# Minibinder variants against an Anaerococcus hydrogenalis HAD hydrolase

The target was HAD hydrolase, family IA, variant 3, from Anaerococcus hydrogenalis.

Target sequence: MKLLFDCDGTILDSMHIWLEPIGKLLDAYNFKLTTEQKGQIEALTFIDTVRWLNKNVCPERSEEDIINYFSDTITDAYKNSLMPKVGAEKTLRKLKDEGYDMCICSSTDRVHLENALKRLDLFDLFDFIQTPDTIGYKKNQIEYWQDALDKYQIKAEEAVLFDDALYAIKTAKKLGIKIVGIKDFPHNKNEWEEIKKESDIILDNIKDLDMEKIKNL

Starting minibinder sequence: QPLKRRTPEDERIAKQALRDYKAAYRRLEALDIALDADPGNERLRRAIAEVEAVLIRAFMIMLEIYGYD

Co-folded model of the target and the binder:
Amino acid sequence: MKLLFDCDGTILDSMHIWLEPIGKLLDAYNFKLTTEQKGQIEALTFIDTVRWLNKNVCPERSEEDIINYFSDTITDAYKNSLMPKVGAEKTLRKLKDEGYDMCICSSTDRVHLENALKRLDLFDLFDFIQTPDTIGYKKNQIEYWQDALDKYQIKAEEAVLFDDALYAIKTAKKLGIKIVGIKDFPHNKNEWEEIKKESDIILDNIKDLDMEKIKNL
Amino acid sequence: QPLKRRTPEDERIAKQALRDYKAAYRRLEALDIALDADPGNERLRRAIAEVEAVLIRAFMIMLEIYGYD
């Protein structure tokens, strides 16, 4: 059994870093989100947020220009200040001590995850870090998850995903990967009922995991 | 250019909410350790719930200030 962990919203307490820079970008374009648009943005990864902003707010800017706008804030947060979700470090170290193989499956650029995980002394707990910028597939593509299975040389039923994002959960589930849905309110509140339906187990925090229940999936 | 801007008071409120968020995080960390040492302690469980509410309120203040509501 191999454990696949999302990082942002599952291991890292990272969702609050986006509020100020997105708000300031919206102000610069005199753009006010509707209630529906707020729900859309809250559920997006970084790159999908950039695409949403390009399409809906600032179509004259390239995705690269928008990424550069966020770059200093994002780099600083991962390098210097982001903390694990409370209880996550202890849980990950316990799983490692018990002999479980673990990896990171994220939508965030590799360099940011390495900076944060090395600073937090968590990097060595993981066999590999998988990201779209390193493998060429996104978490909403089957190929992303198949790549992780191929690295471990396992069948999907031998993998367990811990993730807070519905789009990733749905995609991994299509291959038969076992799903542990993670609460990350308010960020995933609008999708939570569907996340519960798509998950084999739900947790408020990975610190609440029970490997005996997970093994019996 | 932008016709609506956050006021200096809005920025001060958002920065205070971020400080409150970080303080709540540190409190939860300490309470989690204490609860591991005494898992049946209802006083600790109530304290955790109270601090979690503080953390969520701080997040919601930042959401409101930065135009997500």
């Amino acid at each position: 059994m191999k454990l696949l962990f999302d990082c942002d919203g599952t291991i890292l307490d990272s969702m609050h870093i986006w509020l100020e820079p997105i708000g300031k970008l919206l102000d610069a374009y005199n753009f006010k989100l509707t209630t529906e648009q707020k729900g859309q943005i809250e559920a997006l990864t970084f790159i999908d947020t950039v695409r949403w902003l390009n399409k809906n707010v600032c179509p004259e800017r390239s995705e690269e220009d928008i990424i550069n706008y966020f770059s200093d804030t994002i780099t600083d947060a991962y390098k210097n200040s982001l903390m694990p979700k409370v209880g996550a470090e202890k849980t990950l170290r316990k799983l490692k001590d018990e002999g479980y193989d673990m990896c990171i499956c994220s939508s965030t650029d590799r360099v940011h995850l390495e900076n944060a995980l090395k600073r937090l002394d968590l990097f060595d707990l993981f066999d590999f870090i998988q990201t779209p910028d390193t493998i060429g597939y996104k978490k909403n593509q089957i190929e992303y998850w198949q790549d992780a299975l191929d690295k471990y040389q396992i069948k999907a039923e031998e993998a367990v995903l811990f993730d807070d994002a519905l789009y990733a959960i749905k995609t991994a589930k299509k291959l038969g990967i076992k799903i542990v849905g993670i609460k990350d309110f308010p960020h995933n509140k609008n999708e939570w009922e569907e996340i519960k339906k798509e998950s084999d187990i739900i947790l408020d925090n990975i610190k609440d995991l029970d490997m005996e229940k997970i093994k019996n999936l | 250019q932008p016709l609506k801007r956050r006021t200096p008071e809005d920025e001060r409120i958002a920065k205070q909410a971020l400080r409150d968020y970080k303080a709540a995080y540190r409190r939860l960390e300490a309470l989690d350790i204490a609860l591991d040492a005494d898992p049946g302690n209802e006083r600790l469980r109530r304290a955790i719930a109270e601090v979690e509410a503080v953390l969520i309120r701080a997040f919601m203040i930042m959401l409101e200030i930065y135009g997500y509501d």

Every structure and every effect on binding described here came from computation rather than experiment.

## The binder's C-terminal end

The sequence containing leucine in place of Tyr68 was predicted to bind the target more tightly. Like tyrosine, leucine in this binder loop rested against the target's Leu19 and Ile22, and the binder's Tyr66 gained a contact with target Gly23. A smaller aliphatic side chain may have suited this hydrophobic patch while letting the nearby ring settle. This candidate became the reference, the best design so far and the basis for further mutations.

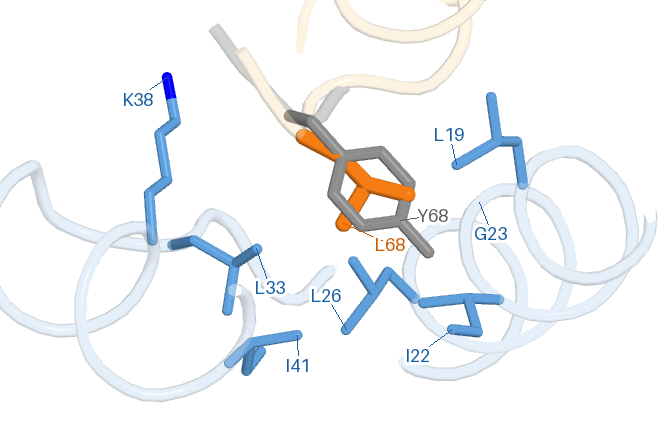
Leucine in place of Tyr68 near target Leu19, Ile22 and Gly23, with the old side chain gray, the new one orange and target residues blue. Dashes in these pictures mark polar contacts in a single prediction; a bond that most other predictions lack is treated as absent in the text.

Glutamine in place of Tyr66, applied to this binder, yielded a looser predicted binder and was set aside. From the binder's second helix, tyrosine had touched target Leu19, Glu20 and Gly23, whereas glutamine no longer reached Gly23. The binder's Arg6 also came up against the like-charged target Lys24. Lost ring surface and added repulsion could both have contributed.

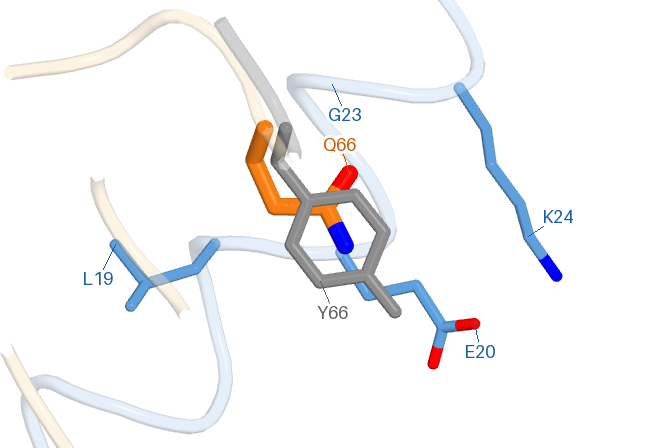
Glutamine in place of Tyr66, with target Leu19, Glu20, Gly23 and Lys24.

## The face of the first helix

In terms of modelled binding, glutamate in place of Asp32 made the binder far inferior to the reference. Aspartate had lain against target Val86 and formed salt bridges with target Lys90 and Lys207, but the glutamate candidate could not be placed reliably on the target. Since the charge was the same, the extra methylene group was the likely difficulty. Aspartate stayed.

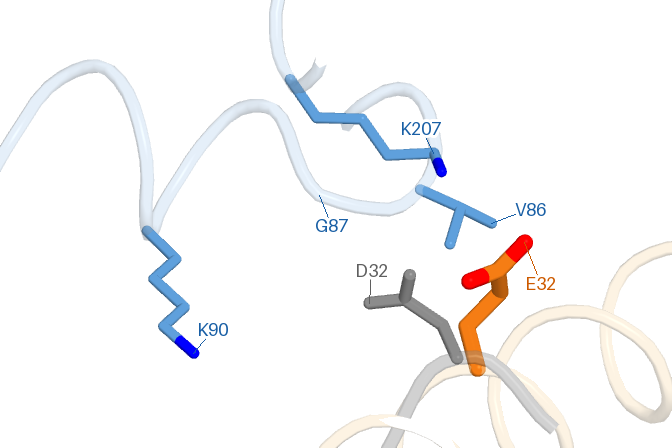
Glutamate in place of Asp32, with target Val86, Lys90 and Lys207.

With histidine in place of Tyr25, predicted affinity was neither appreciably gained nor lost. Histidine preserved the hydrogen bond to the backbone of target Pro84 and the packing against target Asp13, Met83 and Val86, although it no longer packed against Pro84 itself. A smaller ring able to donate a hydrogen bond apparently sufficed. The reference kept tyrosine.

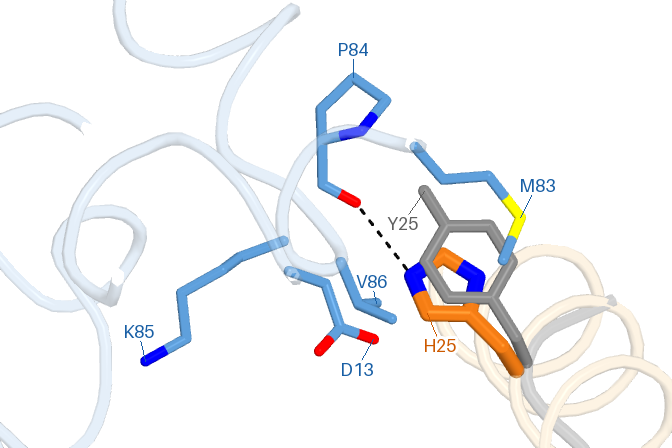
Histidine in place of Tyr25, with target Asp13, Met83, Pro84 and Val86.

The bottom line on phenylalanine in place of Tyr21 was much poorer predicted binding. Tyrosine had contacted target Asp13 and His16 and hydrogen-bonded to Asp13; with phenylalanine, no dependable complex emerged. The mutation removed only a hydroxyl group, suggesting that a polar partner for the target's carboxylate mattered here. Tyrosine was retained.

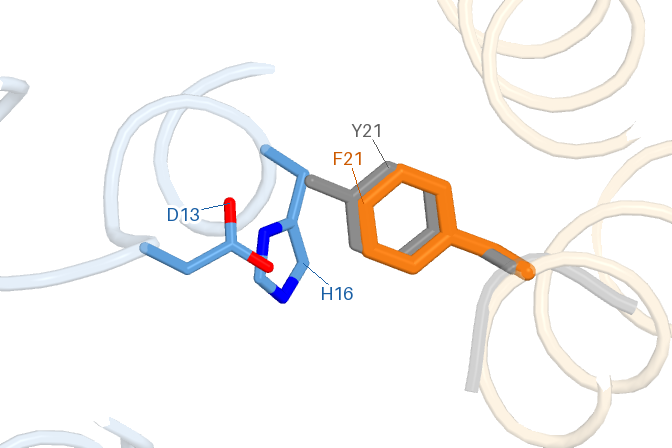
Phenylalanine in place of Tyr21, laid onto the reference pose beside target Asp13 and His16.

## The hydrophobic patch and the target's lysines

With tryptophan in place of Leu68, computed binding to the target was worse. Tryptophan still touched target Leu19 and Ile22, reached target Ile41 and hydrogen-bonded to the backbone of Leu19. However, the binder's Tyr66 lost its contact with target Gly23, which had also been absent with tyrosine at position 68. A bulky ring here may have disturbed its neighbour enough to outweigh its own new contacts, and leucine stayed.

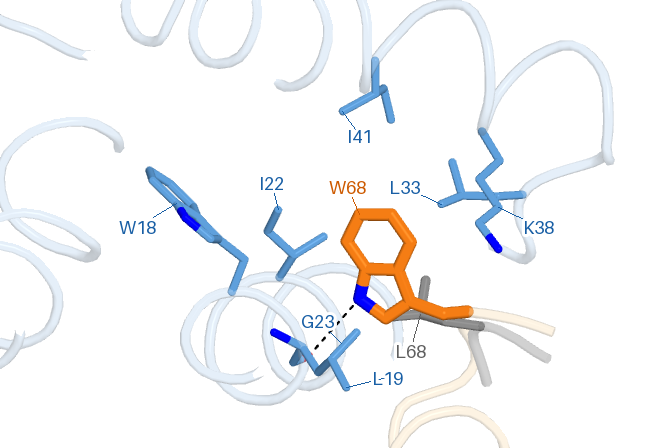
Tryptophan in place of Leu68, with target Leu19, Ile22, Gly23 and Ile41.

The sequence containing lysine in place of Asp32 was predicted to bind far more loosely and was dropped. Its position on the target was uncertain, but the mutation put a positive charge where aspartate had paired with target Lys90 and Lys207, making repulsion plausible. Together with the glutamate result, this suggested that the site needed a side chain both short and acidic.

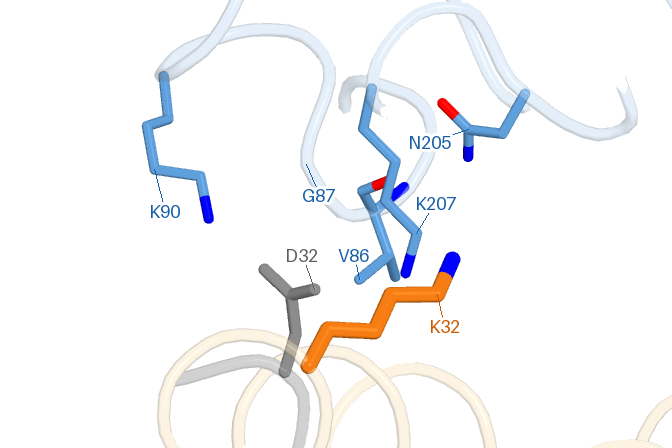
Lysine in place of Asp32, laid onto the reference pose beside target Val86, Lys90 and Lys207.

Lysine in place of Leu68 yielded a far looser binder in the prediction and was also discarded. No trustworthy arrangement remained from which to read new contacts. Leucine had covered target Leu19 and Ile22, and such nonpolar partners would probably offer a charged group little compensation for shedding its surrounding water.

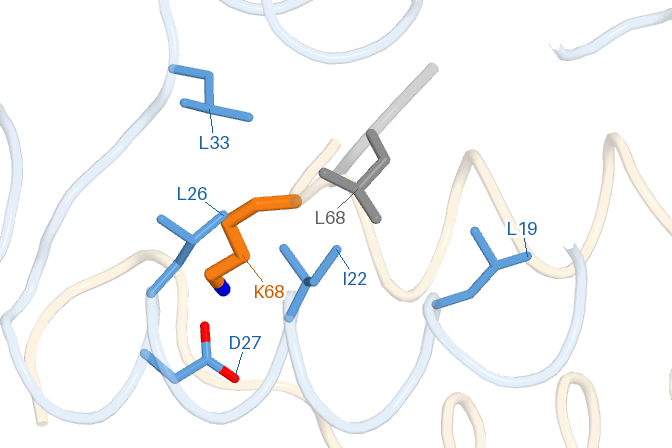
Lysine in place of Leu68, laid onto the reference pose beside target Leu19 and Ile22.

In terms of expected binding, lysine in place of Tyr66 made the binder far inferior to the reference. The ring had spread across target Leu19, Glu20 and Gly23, while the lysine candidate had no well-defined placement, despite the possibility of pairing with Glu20. As with glutamine, a flexible polar chain seemed a poor substitute for a broad aromatic surface. Tyrosine remained.

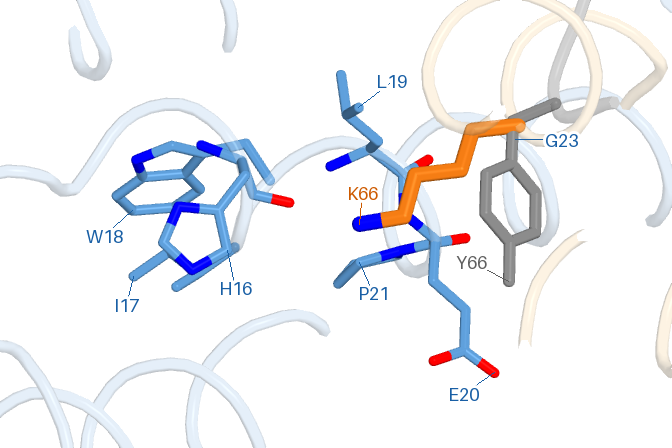
Lysine in place of Tyr66, laid onto the reference pose beside target Leu19, Glu20 and Gly23.

## The binder's N-terminal loop

As a result of arginine in place of Leu3, predicted affinity was gained. Leucine had touched target Asn30 and Lys32, whereas arginine touched only Asn30 and formed no salt bridge with the target. These contacts did not explain the improvement. The candidate, carrying both Arg3 and Leu68, became the reference.

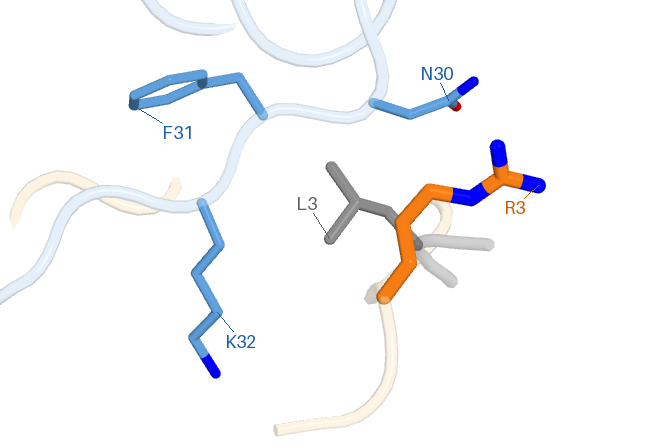
Arginine in place of Leu3, with target Asn30, Phe31 and Lys32.

## Nonpolar contacts along the helices

The bottom line on tyrosine in place of Phe59 was essentially unaffected binding in the model. Either ring, projecting from the binder's second helix, lay against target Met15, His16, Leu19 and Pro186. The added hydroxyl found no hydrogen-bond partner on the target, and the binder's Arg3 lost touch with target Asn30. The shared ring presumably did the work, and phenylalanine was kept.

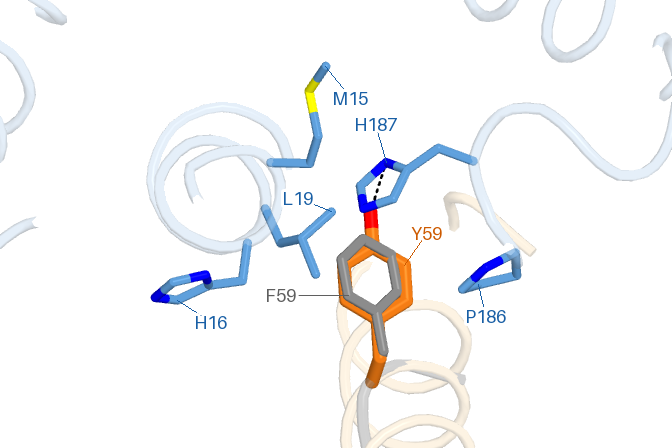
Tyrosine in place of Phe59, with target Met15, His16, Leu19 and Pro186.

With isoleucine in place of Leu28, predicted binding was worse. Both isomers contacted target Val86 from the binder's first helix, so the contacts alone did not account for the difference. Isoleucine branches closer to the backbone, which may have fitted the helix or the valine surface less well. Leucine was retained.

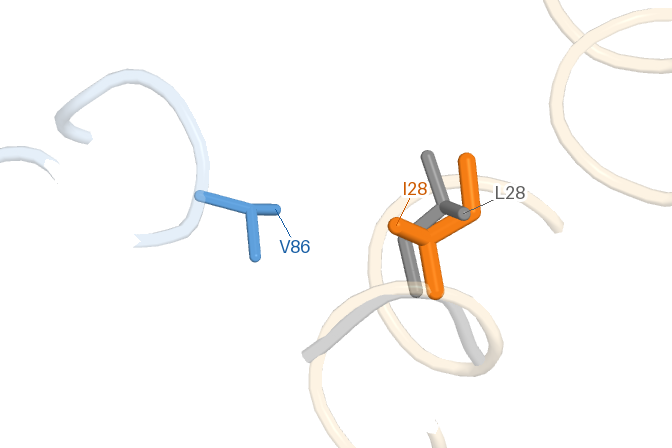
Isoleucine in place of Leu28, with target Val86.

## Around the target's Asp13

The sequence containing lysine in place of Leu55 was predicted to bind the target more tightly. Leucine, on the binder's second helix, had made no consistent contact with the target, whereas lysine formed a salt bridge with target Asp13. That charge pair probably explained the gain, which came even though the binder's Arg3 no longer touched target Asn30. Lys55 joined Arg3 and Leu68 in the reference.

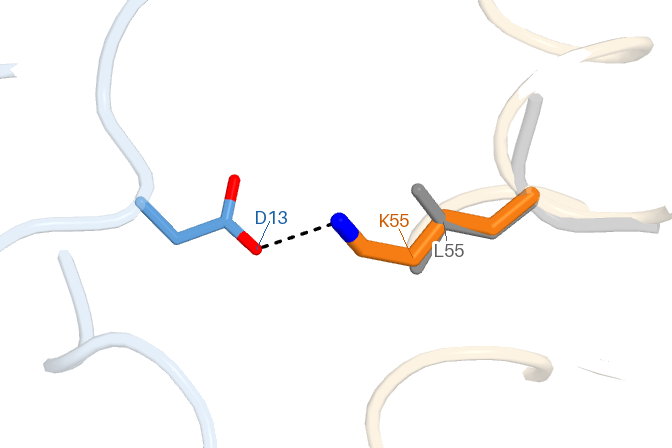
Lysine in place of Leu55, with target Asp13.

Lysine in place of Tyr21, applied to this reference, yielded a looser predicted binder and was not kept. Lysine formed a salt bridge with target Asp13 and both touched and hydrogen-bonded to target His16, but the ring's packing against Asp13 was gone. Phenylalanine had offered a ring without a polar group, and lysine offered the reverse, so the position appeared to favor having both.

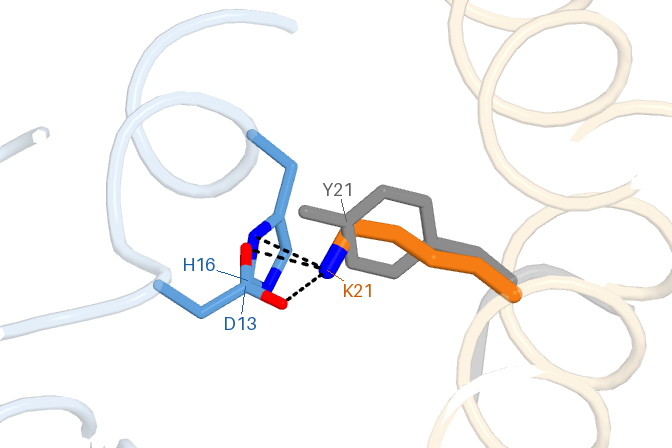
Lysine in place of Tyr21, with target Asp13 and His16.

In terms of computed binding, lysine in place of Tyr25 made the binder far inferior to the reference, which stayed unchanged. Tyrosine had fitted against target Asp13, Met83, Pro84 and Val86 while hydrogen-bonding to the Pro84 backbone; the lysine candidate gave no convincing bound structure. Since histidine had been tolerated, a flat ring seemed important here, beyond the ability to donate a hydrogen bond.

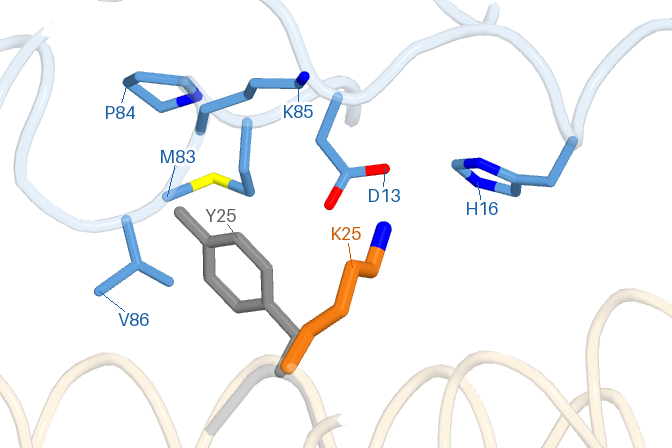
Lysine in place of Tyr25, laid onto the reference pose beside target Asp13, Met83, Pro84 and Val86.

## The interface as a whole

The best design carried arginine in place of Leu3, lysine in place of Leu55 and leucine in place of Tyr68. Its interface was modelled with confidence, and its predicted binding was far better than that of the starting minibinder.

Final sequence: QPRKRRTPEDERIAKQALRDYKAAYRRLEALDIALDADPGNERLRRAIAEVEAVKIRAFMIMLEIYGLD

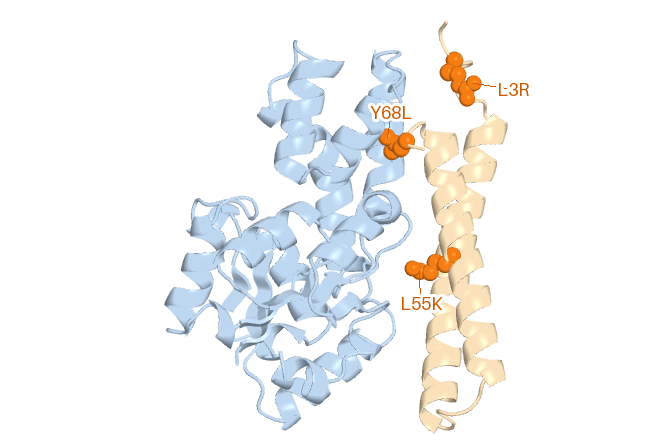
The final complex, with the target pale blue, the binder pale orange and the mutated side chains Arg3, Lys55 and Leu68 as orange spheres.

On the binder's first helix, the predictions favored tyrosine at 21 against target Asp13 and His16, a hydrogen-bonding ring at 25 beside target Pro84, leucine at 28 against target Val86, and aspartate at 32 near target Lys207. On the second helix, they favored lysine at 55 to pair with target Asp13, phenylalanine or tyrosine at 59, and tyrosine at 66 across target Leu19, Glu20 and Gly23. In the loops, they preferred leucine at 68 against target Leu19 and Ile22 and, for unclear reasons, arginine at 3.

The predictions argued against lengthening Asp32 or reversing its charge, removing the hydroxyl of Tyr21, using isoleucine at 28, and placing a large ring or lysine at 68. They also disfavored trading the binder's rings at 21, 25 or 66 for flexible polar chains, even beside an acidic target residue. A new salt bridge helped predicted binding where it came from a previously unengaged position and left those rings in place.